Designing a minibinder for the Spire2 KIND domain

The target is the KIND domain of human protein spire homolog 2: LSLEEVLKAYEQPLNEEQAWAVCFQGCRGLRGSPGRRLRDTGDLLLRGDGSVGAREPEAAEPATMVVPLASSEAQTVQSLGFAIYRALDWGLDESEERELSPQLERLIDLMANNDSEDSGCGAADEGYGGPEEEEEAEGVPRSVRTFAQAMRLCAARLTDPRGAQAHYQAVCRALFVETLEL

The starting binder has 91 residues: SEAVVREHLERGERMVGVIRKAIENDYSPEFIEQPRVNRMRALGRSFERHYAAALGGLSPEEAERRAREARAELMAYLSARIDRVHEEAAQ

Modelled complex:
Amino acid sequence: LSLEEVLKAYEQPLNEEQAWAVCFQGCRGLRGSPGRRLRDTGDLLLRGDGSVGAREPEAAEPATMVVPLASSEAQTVQSLGFAIYRALDWGLDESEERELSPQLERLIDLMANNDSEDSGCGAADEGYGGPEEEEEAEGVPRSVRTFAQAMRLCAARLTDPRGAQAHYQAVCRALFVETLEL
Amino acid sequence: SEAVVREHLERGERMVGVIRKAIENDYSPEFIEQPRVNRMRALGRSFERHYAAALGGLSPEEAERRAREARAELMAYLSARIDRVHEEAAQ
């Protein structure tokens, strides 16, 4: 199931826990993919075991659909942020308002706003503790450029961060099963 | 109330940045427009509520009026920033 199919079946946005879970599981699954930028919510697949990954490009995709397939880790993280940003607002009309929790809103904004062209994003990941400790004031990252960084932020908001993988996998699995029953 | 202004201005600038990045990466206007509208509205309501609560020494009515005026200024600023992003993208 694609995230787009989930959203269309529900005709409602993801709830916030589902968004955290899709973010975490998406980062975990996309680390194994060679720099594939997500074009929309249809490129993100939810699987029955709760894993999340990129949709395989169709062999017959026209060359004239020019969105670069190869991307840096930072560009892939950015595209996941866009997909989650869209999923959190899916189906809301103008009379409906959704105030996101500050932590979730900030994570998505930092993912979507990262400067994917600035450098080797792997170096930023290796220096995560360093840049945060050295750069600034609040100890909060200025951007989220790596899968590991995003996953750490998703885990840190849980009462027990060490259980993040099991928890988010279960949330994504439940979302998959519930969508099939629609 | 200066902290409230700074916090909401920072949230607004991040929103502007998301729009710019989406345009730079050739995402469709539909992909970003509806989330932007909803989040701008939510930001405005959050600002008005917190700004009014942070004002001291005023009647509730006066605090709310000042908060509405401050909200209008913040929204106008952010709207102008967004208009500039679209204008630059059209060049």

The binder's first two helices cover the target's aromatic F82 and Y85. Around them, the target presents basic R37 and R86, an acidic stretch from D89 to E99, and a helix bearing E105, D109 and N113. All structures and binding effects here are computed, not measured.

Mutations are always in the binder. Each variant is made from, and compared with, the reference: the best design so far.

1. R11K, K21Q and R41Y alter residues that respectively pair with target E105, touch N113, and contact E94 and E97. Is this variant a gain, a loss or neutral for binding?

Prediction: A large loss. No reliable binding arrangement emerges, so contacts cannot tell us which mutation is responsible.

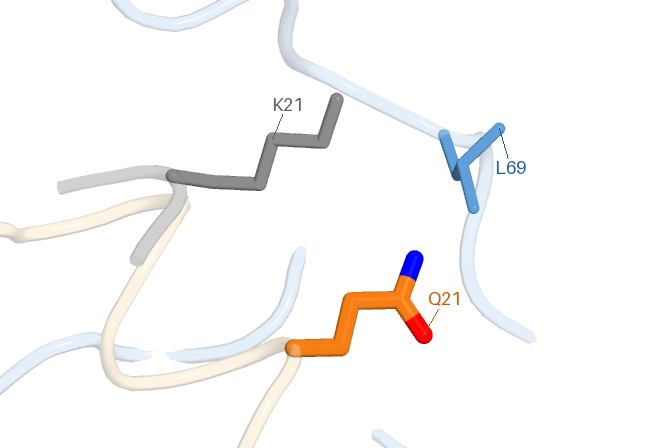
K21Q near target L69, with the old side chain gray, the new one orange and the target blue. In every panel, a dashed line is a polar contact in that particular model; the text follows the consensus of the predictions, so the two can differ.

2. V18Q, Y27S and R45K come together. V18 nestles against target F82, Y85 and A112, Y27 touches target R39 and F82, and R45 pairs with target E97. What happens to affinity?

Prediction: Affinity falls sharply, and the binder's placement becomes uncertain. Polar replacements for two hydrophobic contacts may suit the aromatic patch poorly.

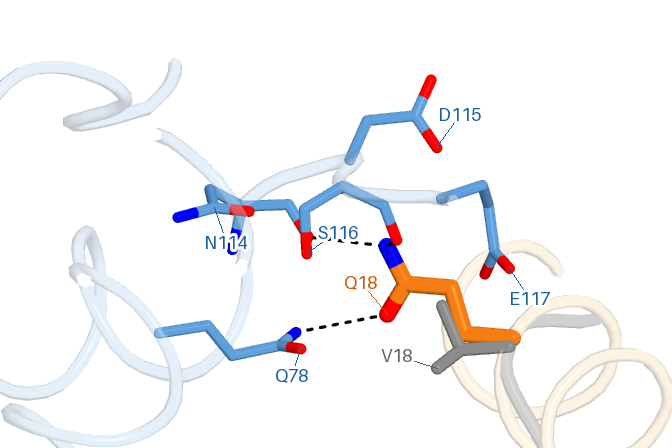
V18Q with target Q78, N114, D115, S116 and E117.

3. Consider R14W, A22M and F31Q. R14 pairs with target D109 but lies near positive R106. A22 and F31 touch target F82, with F31 also reaching target D40 and R86. This variant binds better than the reference: agree or disagree?

Prediction: Agree, it binds better and becomes the reference. W14 lies against target R106, D109, L110 and N113, M22 reaches target F82 and R86, and Q31 hydrogen-bonds to target D40. Less repulsion and broader packing may both contribute.

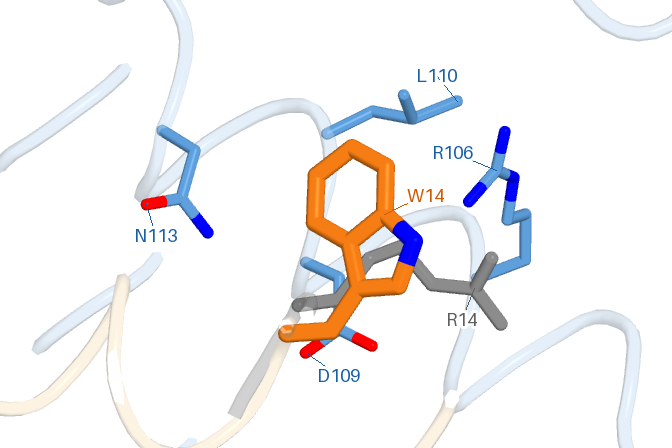
R14W with target R106, D109, L110 and N113.

4. Next come K21I, N25K and R41Y. K21 forms a salt bridge with target D115, N25 hydrogen-bonds to target R37, and R41 touches target E94. Gain, loss or neutral?

Prediction: A large loss, with the binder shifting. I21 keeps only target F82, K25 makes a backbone hydrogen bond with target R37, and Y41 meets target E97. Losing the salt bridge and placing lysine near arginine are plausible costs.

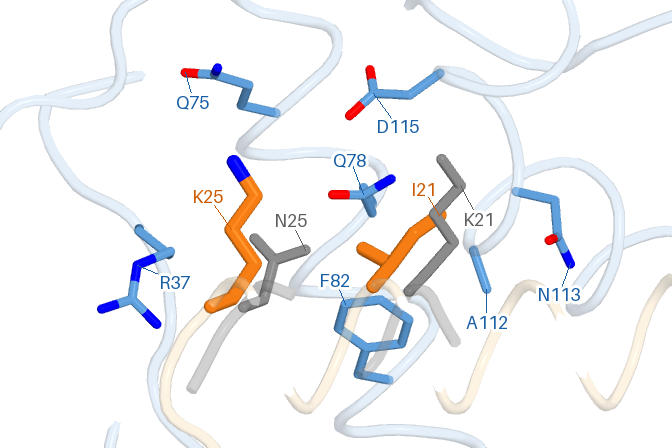
K21I and N25K with target R37, F82, N113 and D115.

5. W14H, Y27I and R39L replace the tryptophan lying along target D109 and L110, the tyrosine on target F82, and the arginine paired with target D89. How does affinity respond?

Prediction: It drops steeply, leaving no dependable model of the complex. Smaller side chains may sacrifice packing, and leucine cannot form a salt bridge.

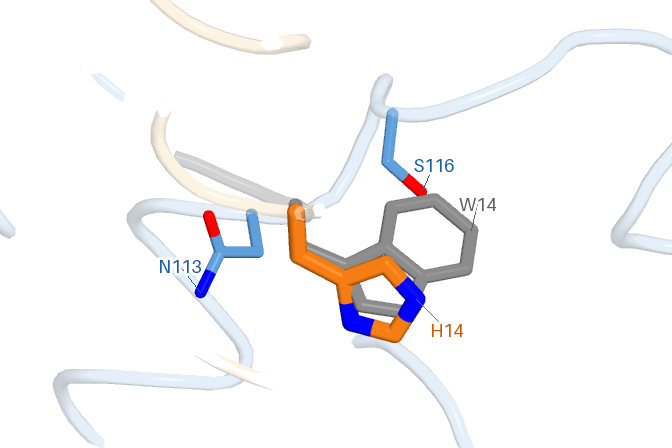
W14H with target N113 and S116.

6. K21Y and R39K change the partners of target D115 and D89. Binder R39 also rests on target Y85 and L100. Would you agree that this variant is a better binder?

Prediction: Disagree; it binds far worse, with no settled placement. Tyrosine removes a charge, and lysine may not reproduce arginine's reach and hydrogen bonding.

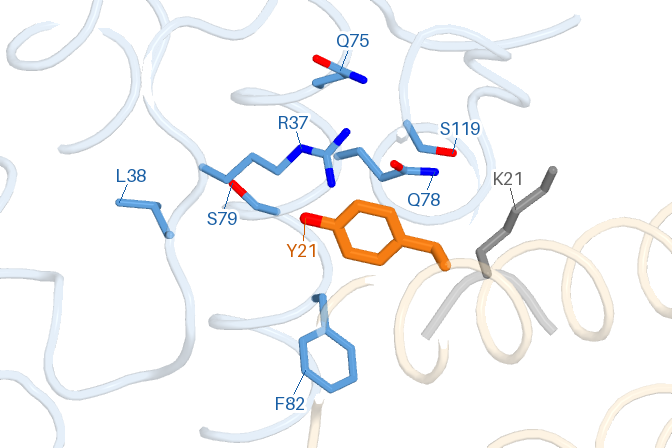
K21Y with target R37, L38, Q78 and F82.

7. D26G and R41K affect a loop aspartate paired with target R37 and a helix 2 arginine touching target E94. Is this a gain, a loss or neutral?

Prediction: A gain, and both mutations carry forward. G26 has no lasting target contact, while K41 hydrogen-bonds to the backbone of target E94 and E96. Lysine may fit those carbonyls better, or glycine may ease the binder's turn.

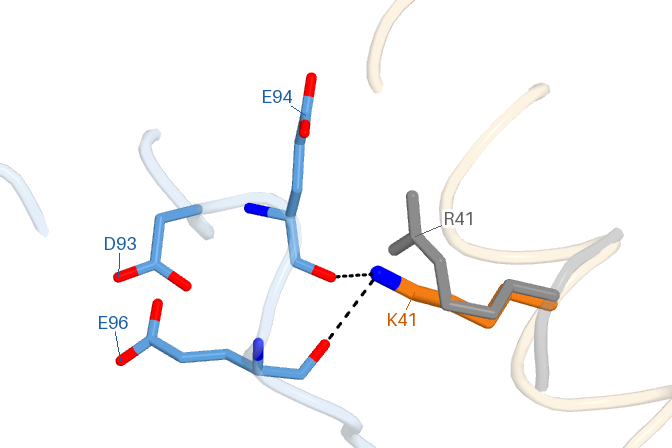
R41K with target D93, E94 and E96.

8. Take N25F and R39E. N25 hydrogen-bonds to target R37, while R39 engages target D89 and the backbone of R98. What happens to affinity?

Prediction: It falls greatly, and no convincing complex forms. Glutamate probably repels target D89, and phenylalanine's side chain cannot supply asparagine's hydrogen bond.

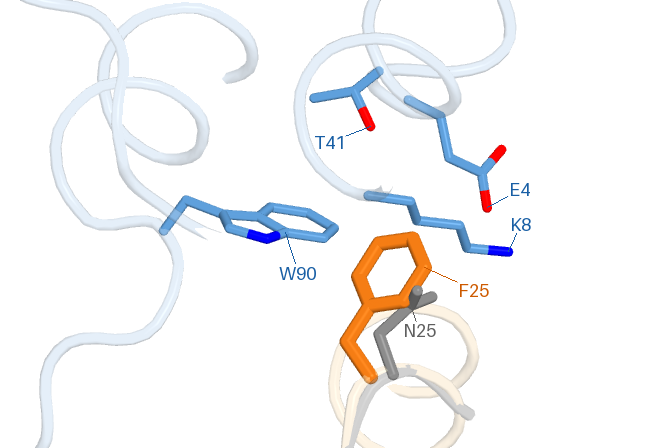
N25F with target E4, K8, T41 and W90.

9. A3E in helix 1 joins P60A and S79D in helix 3. None of the original residues consistently touches the target. This variant improves binding: agree or disagree?

Prediction: Disagree; it is about equal, so the reference stays. The new residues also lie off the interface, which likely explains the tolerance.

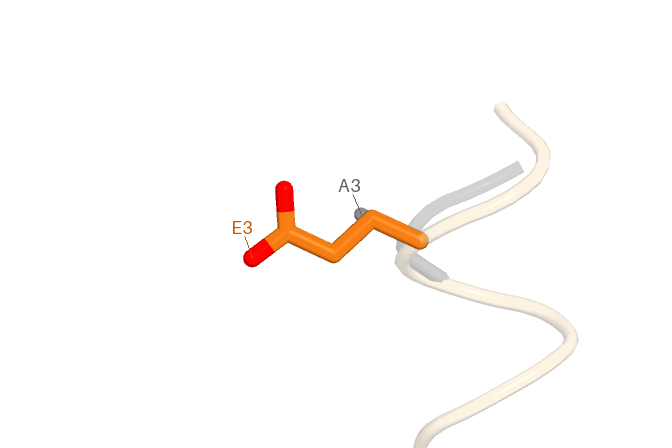
A3E, with no target residue close enough to draw.

10. In E13H, M22N and R39V, E13 has no regular partner, M22 touches target F82, Y85 and R86, and R39 pairs with target D89. Gain, loss or neutral?

Prediction: A large loss, without a trustworthy bound structure. Asparagine probably covers the aromatic patch poorly, while valine lacks arginine's length and charge.

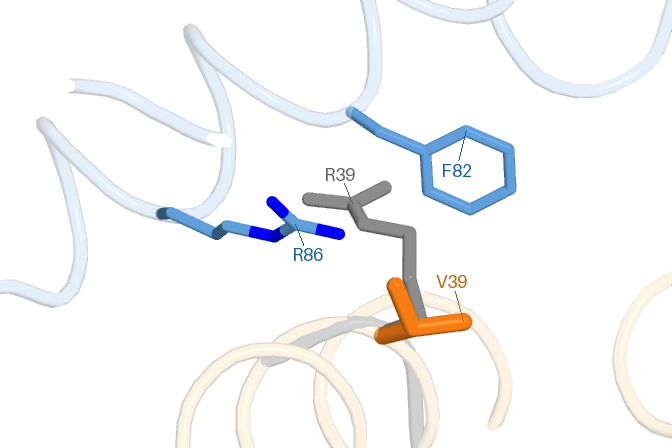
R39V with target F82 and R86.

11. M15I, Q31E and N38R change residues that respectively graze target Y85, hydrogen-bond to D40 and R86, and contact D89 and L92. Where does affinity go?

Prediction: It falls sharply. Yet E31 pairs with target R86, R38 pairs with target D89 and bonds to the neighboring loop's backbone, and I15 still grazes target Y85. These contacts do not explain the loss.

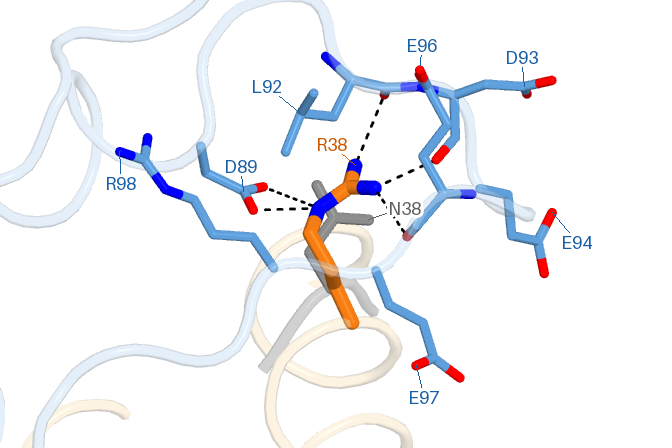
N38R with target D89, L92, D93 and E96.

12. Among E33R, P35F and E73A, only the helix 2 proline starts with steady contacts, to target Y85 and D89. Do you agree that this variant beats the reference?

Prediction: Agree, it binds better, and all three mutations are kept. F35 rests on target Y85, while R33 and A73 stay off the interface. Aromatic packing or removing a proline from the helix may help, though neither is isolated.

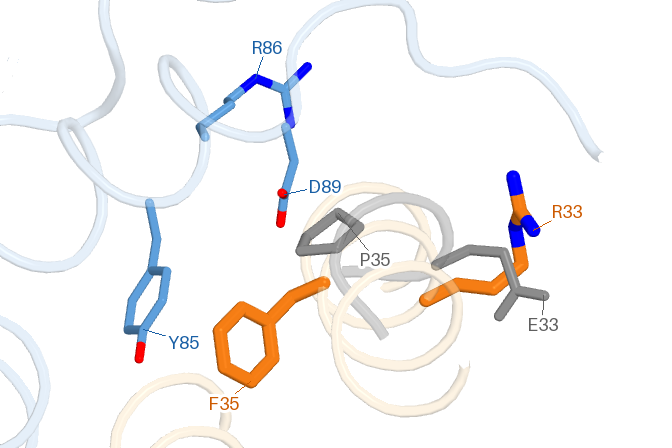
P35F and E33R with target Y85, R86 and D89.

13. K21Y and Q34E replace the lysine paired with target D115 and a glutamine hydrogen-bonded to target R86. Is the result a gain, a loss or neutral?

Prediction: A large loss, and the binder cannot be placed reliably. Both variants containing K21Y fare badly, casting suspicion on it, although each includes another mutation.

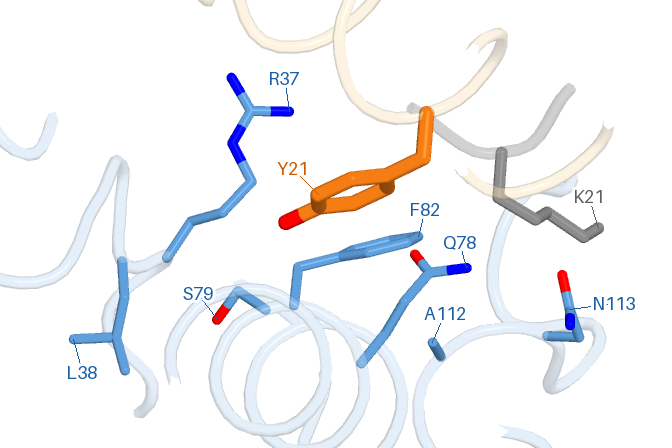
K21Y with target R37, Q78, F82 and N113.

14. Now consider Y27F, N38L and R49N. Y27 hydrogen-bonds to the backbone of target L38, N38 touches target D89, and R49 pairs with target E99. What becomes of affinity?

Prediction: It drops greatly, and the binder sits differently. F27 meets target P62, A63 and V66, binder L38 touches target Y85 and R86, and N49 bonds to target E105. The original polar contacts may help set the orientation.

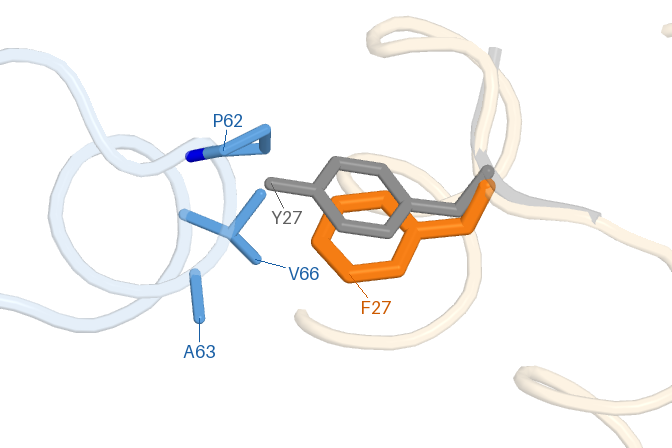
Y27F with target P62, A63 and V66.

15. F35I, R39F and R45Y alter helix 2 where it meets target Y85, D89 and E97, respectively. This makes a better binder: agree or disagree?

Prediction: Disagree; it binds far worse and has no clear docking position. Removing two positive charges facing an acidic surface is a likely cause.

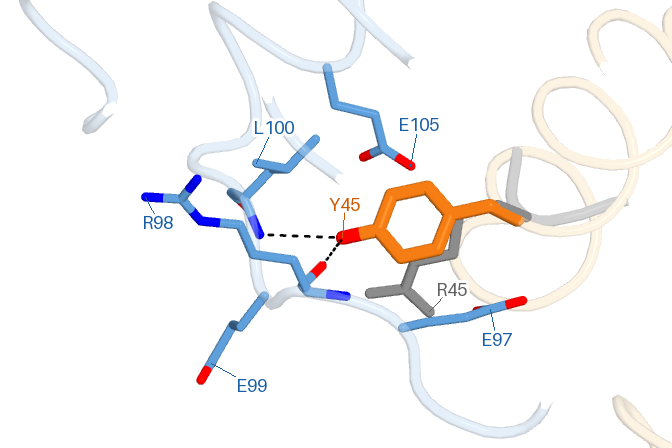
R45Y with target E97, R98, E99, L100 and E105.

16. W14R, K21R and Y27V change residues that respectively lie on target D109, L110 and N113, pair with D115, and contact R37, L38 and F82. Gain, loss or neutral?

Prediction: Neutral, so the reference stands. R14 pairs with target D109, while R21 and V27 touch target F82. New salt bridges, including binder E30 to target R86, may offset the lost contacts.

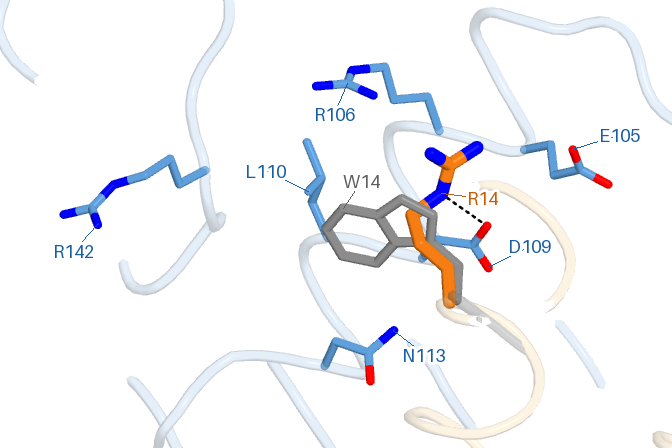
W14R with target R106, D109, L110 and N113.

The best design is variant 12, carrying R14W, A22M, D26G, F31Q, E33R, P35F, R41K and E73A. It is predicted to bind far better than the start, and its sequence is: SEAVVREHLERGEWMVGVIRKMIENGYSPEQIRQFRVNRMKALGRSFERHYAAALGGLSPEEAERRAREARAALMAYLSARIDRVHEEAAQ

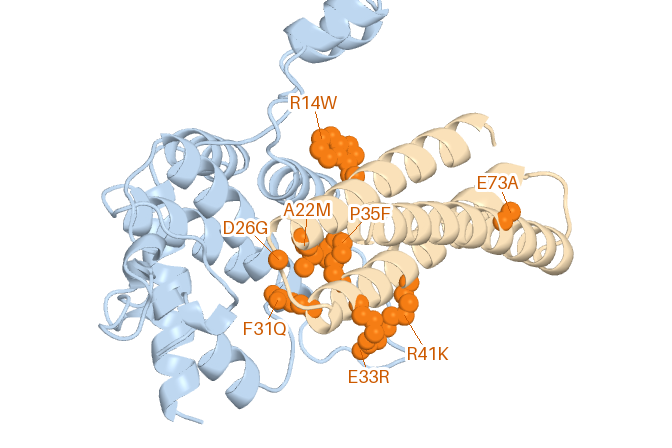
The final complex, with the target pale blue, the binder pale orange and the mutated side chains as orange spheres.

What does this target want? The predictions favor hydrophobic cover for target F82 and Y85, supplied by binder V18, M22, Y27 and F35. Binder W14 adds packing near target L110, although arginine at 14 and valine at 27 are tolerated alongside K21R.

Around that core, they favor positive side chains facing the target's acidic regions: arginine at 39 for target D89, lysine at 41 for the target's loop backbone, and lysine or arginine at 21. Binder R45 and R49 extend this face to target E97 and E99, while neutral amides at 25, 31, 34 and 38 meet target R37, R86 and D89.

The predictions argue most consistently against replacing binder R39 or removing the charge at 21, and they also discourage polar residues at 18 and 22. Because every variant combines mutations, each of these preferences remains an inference.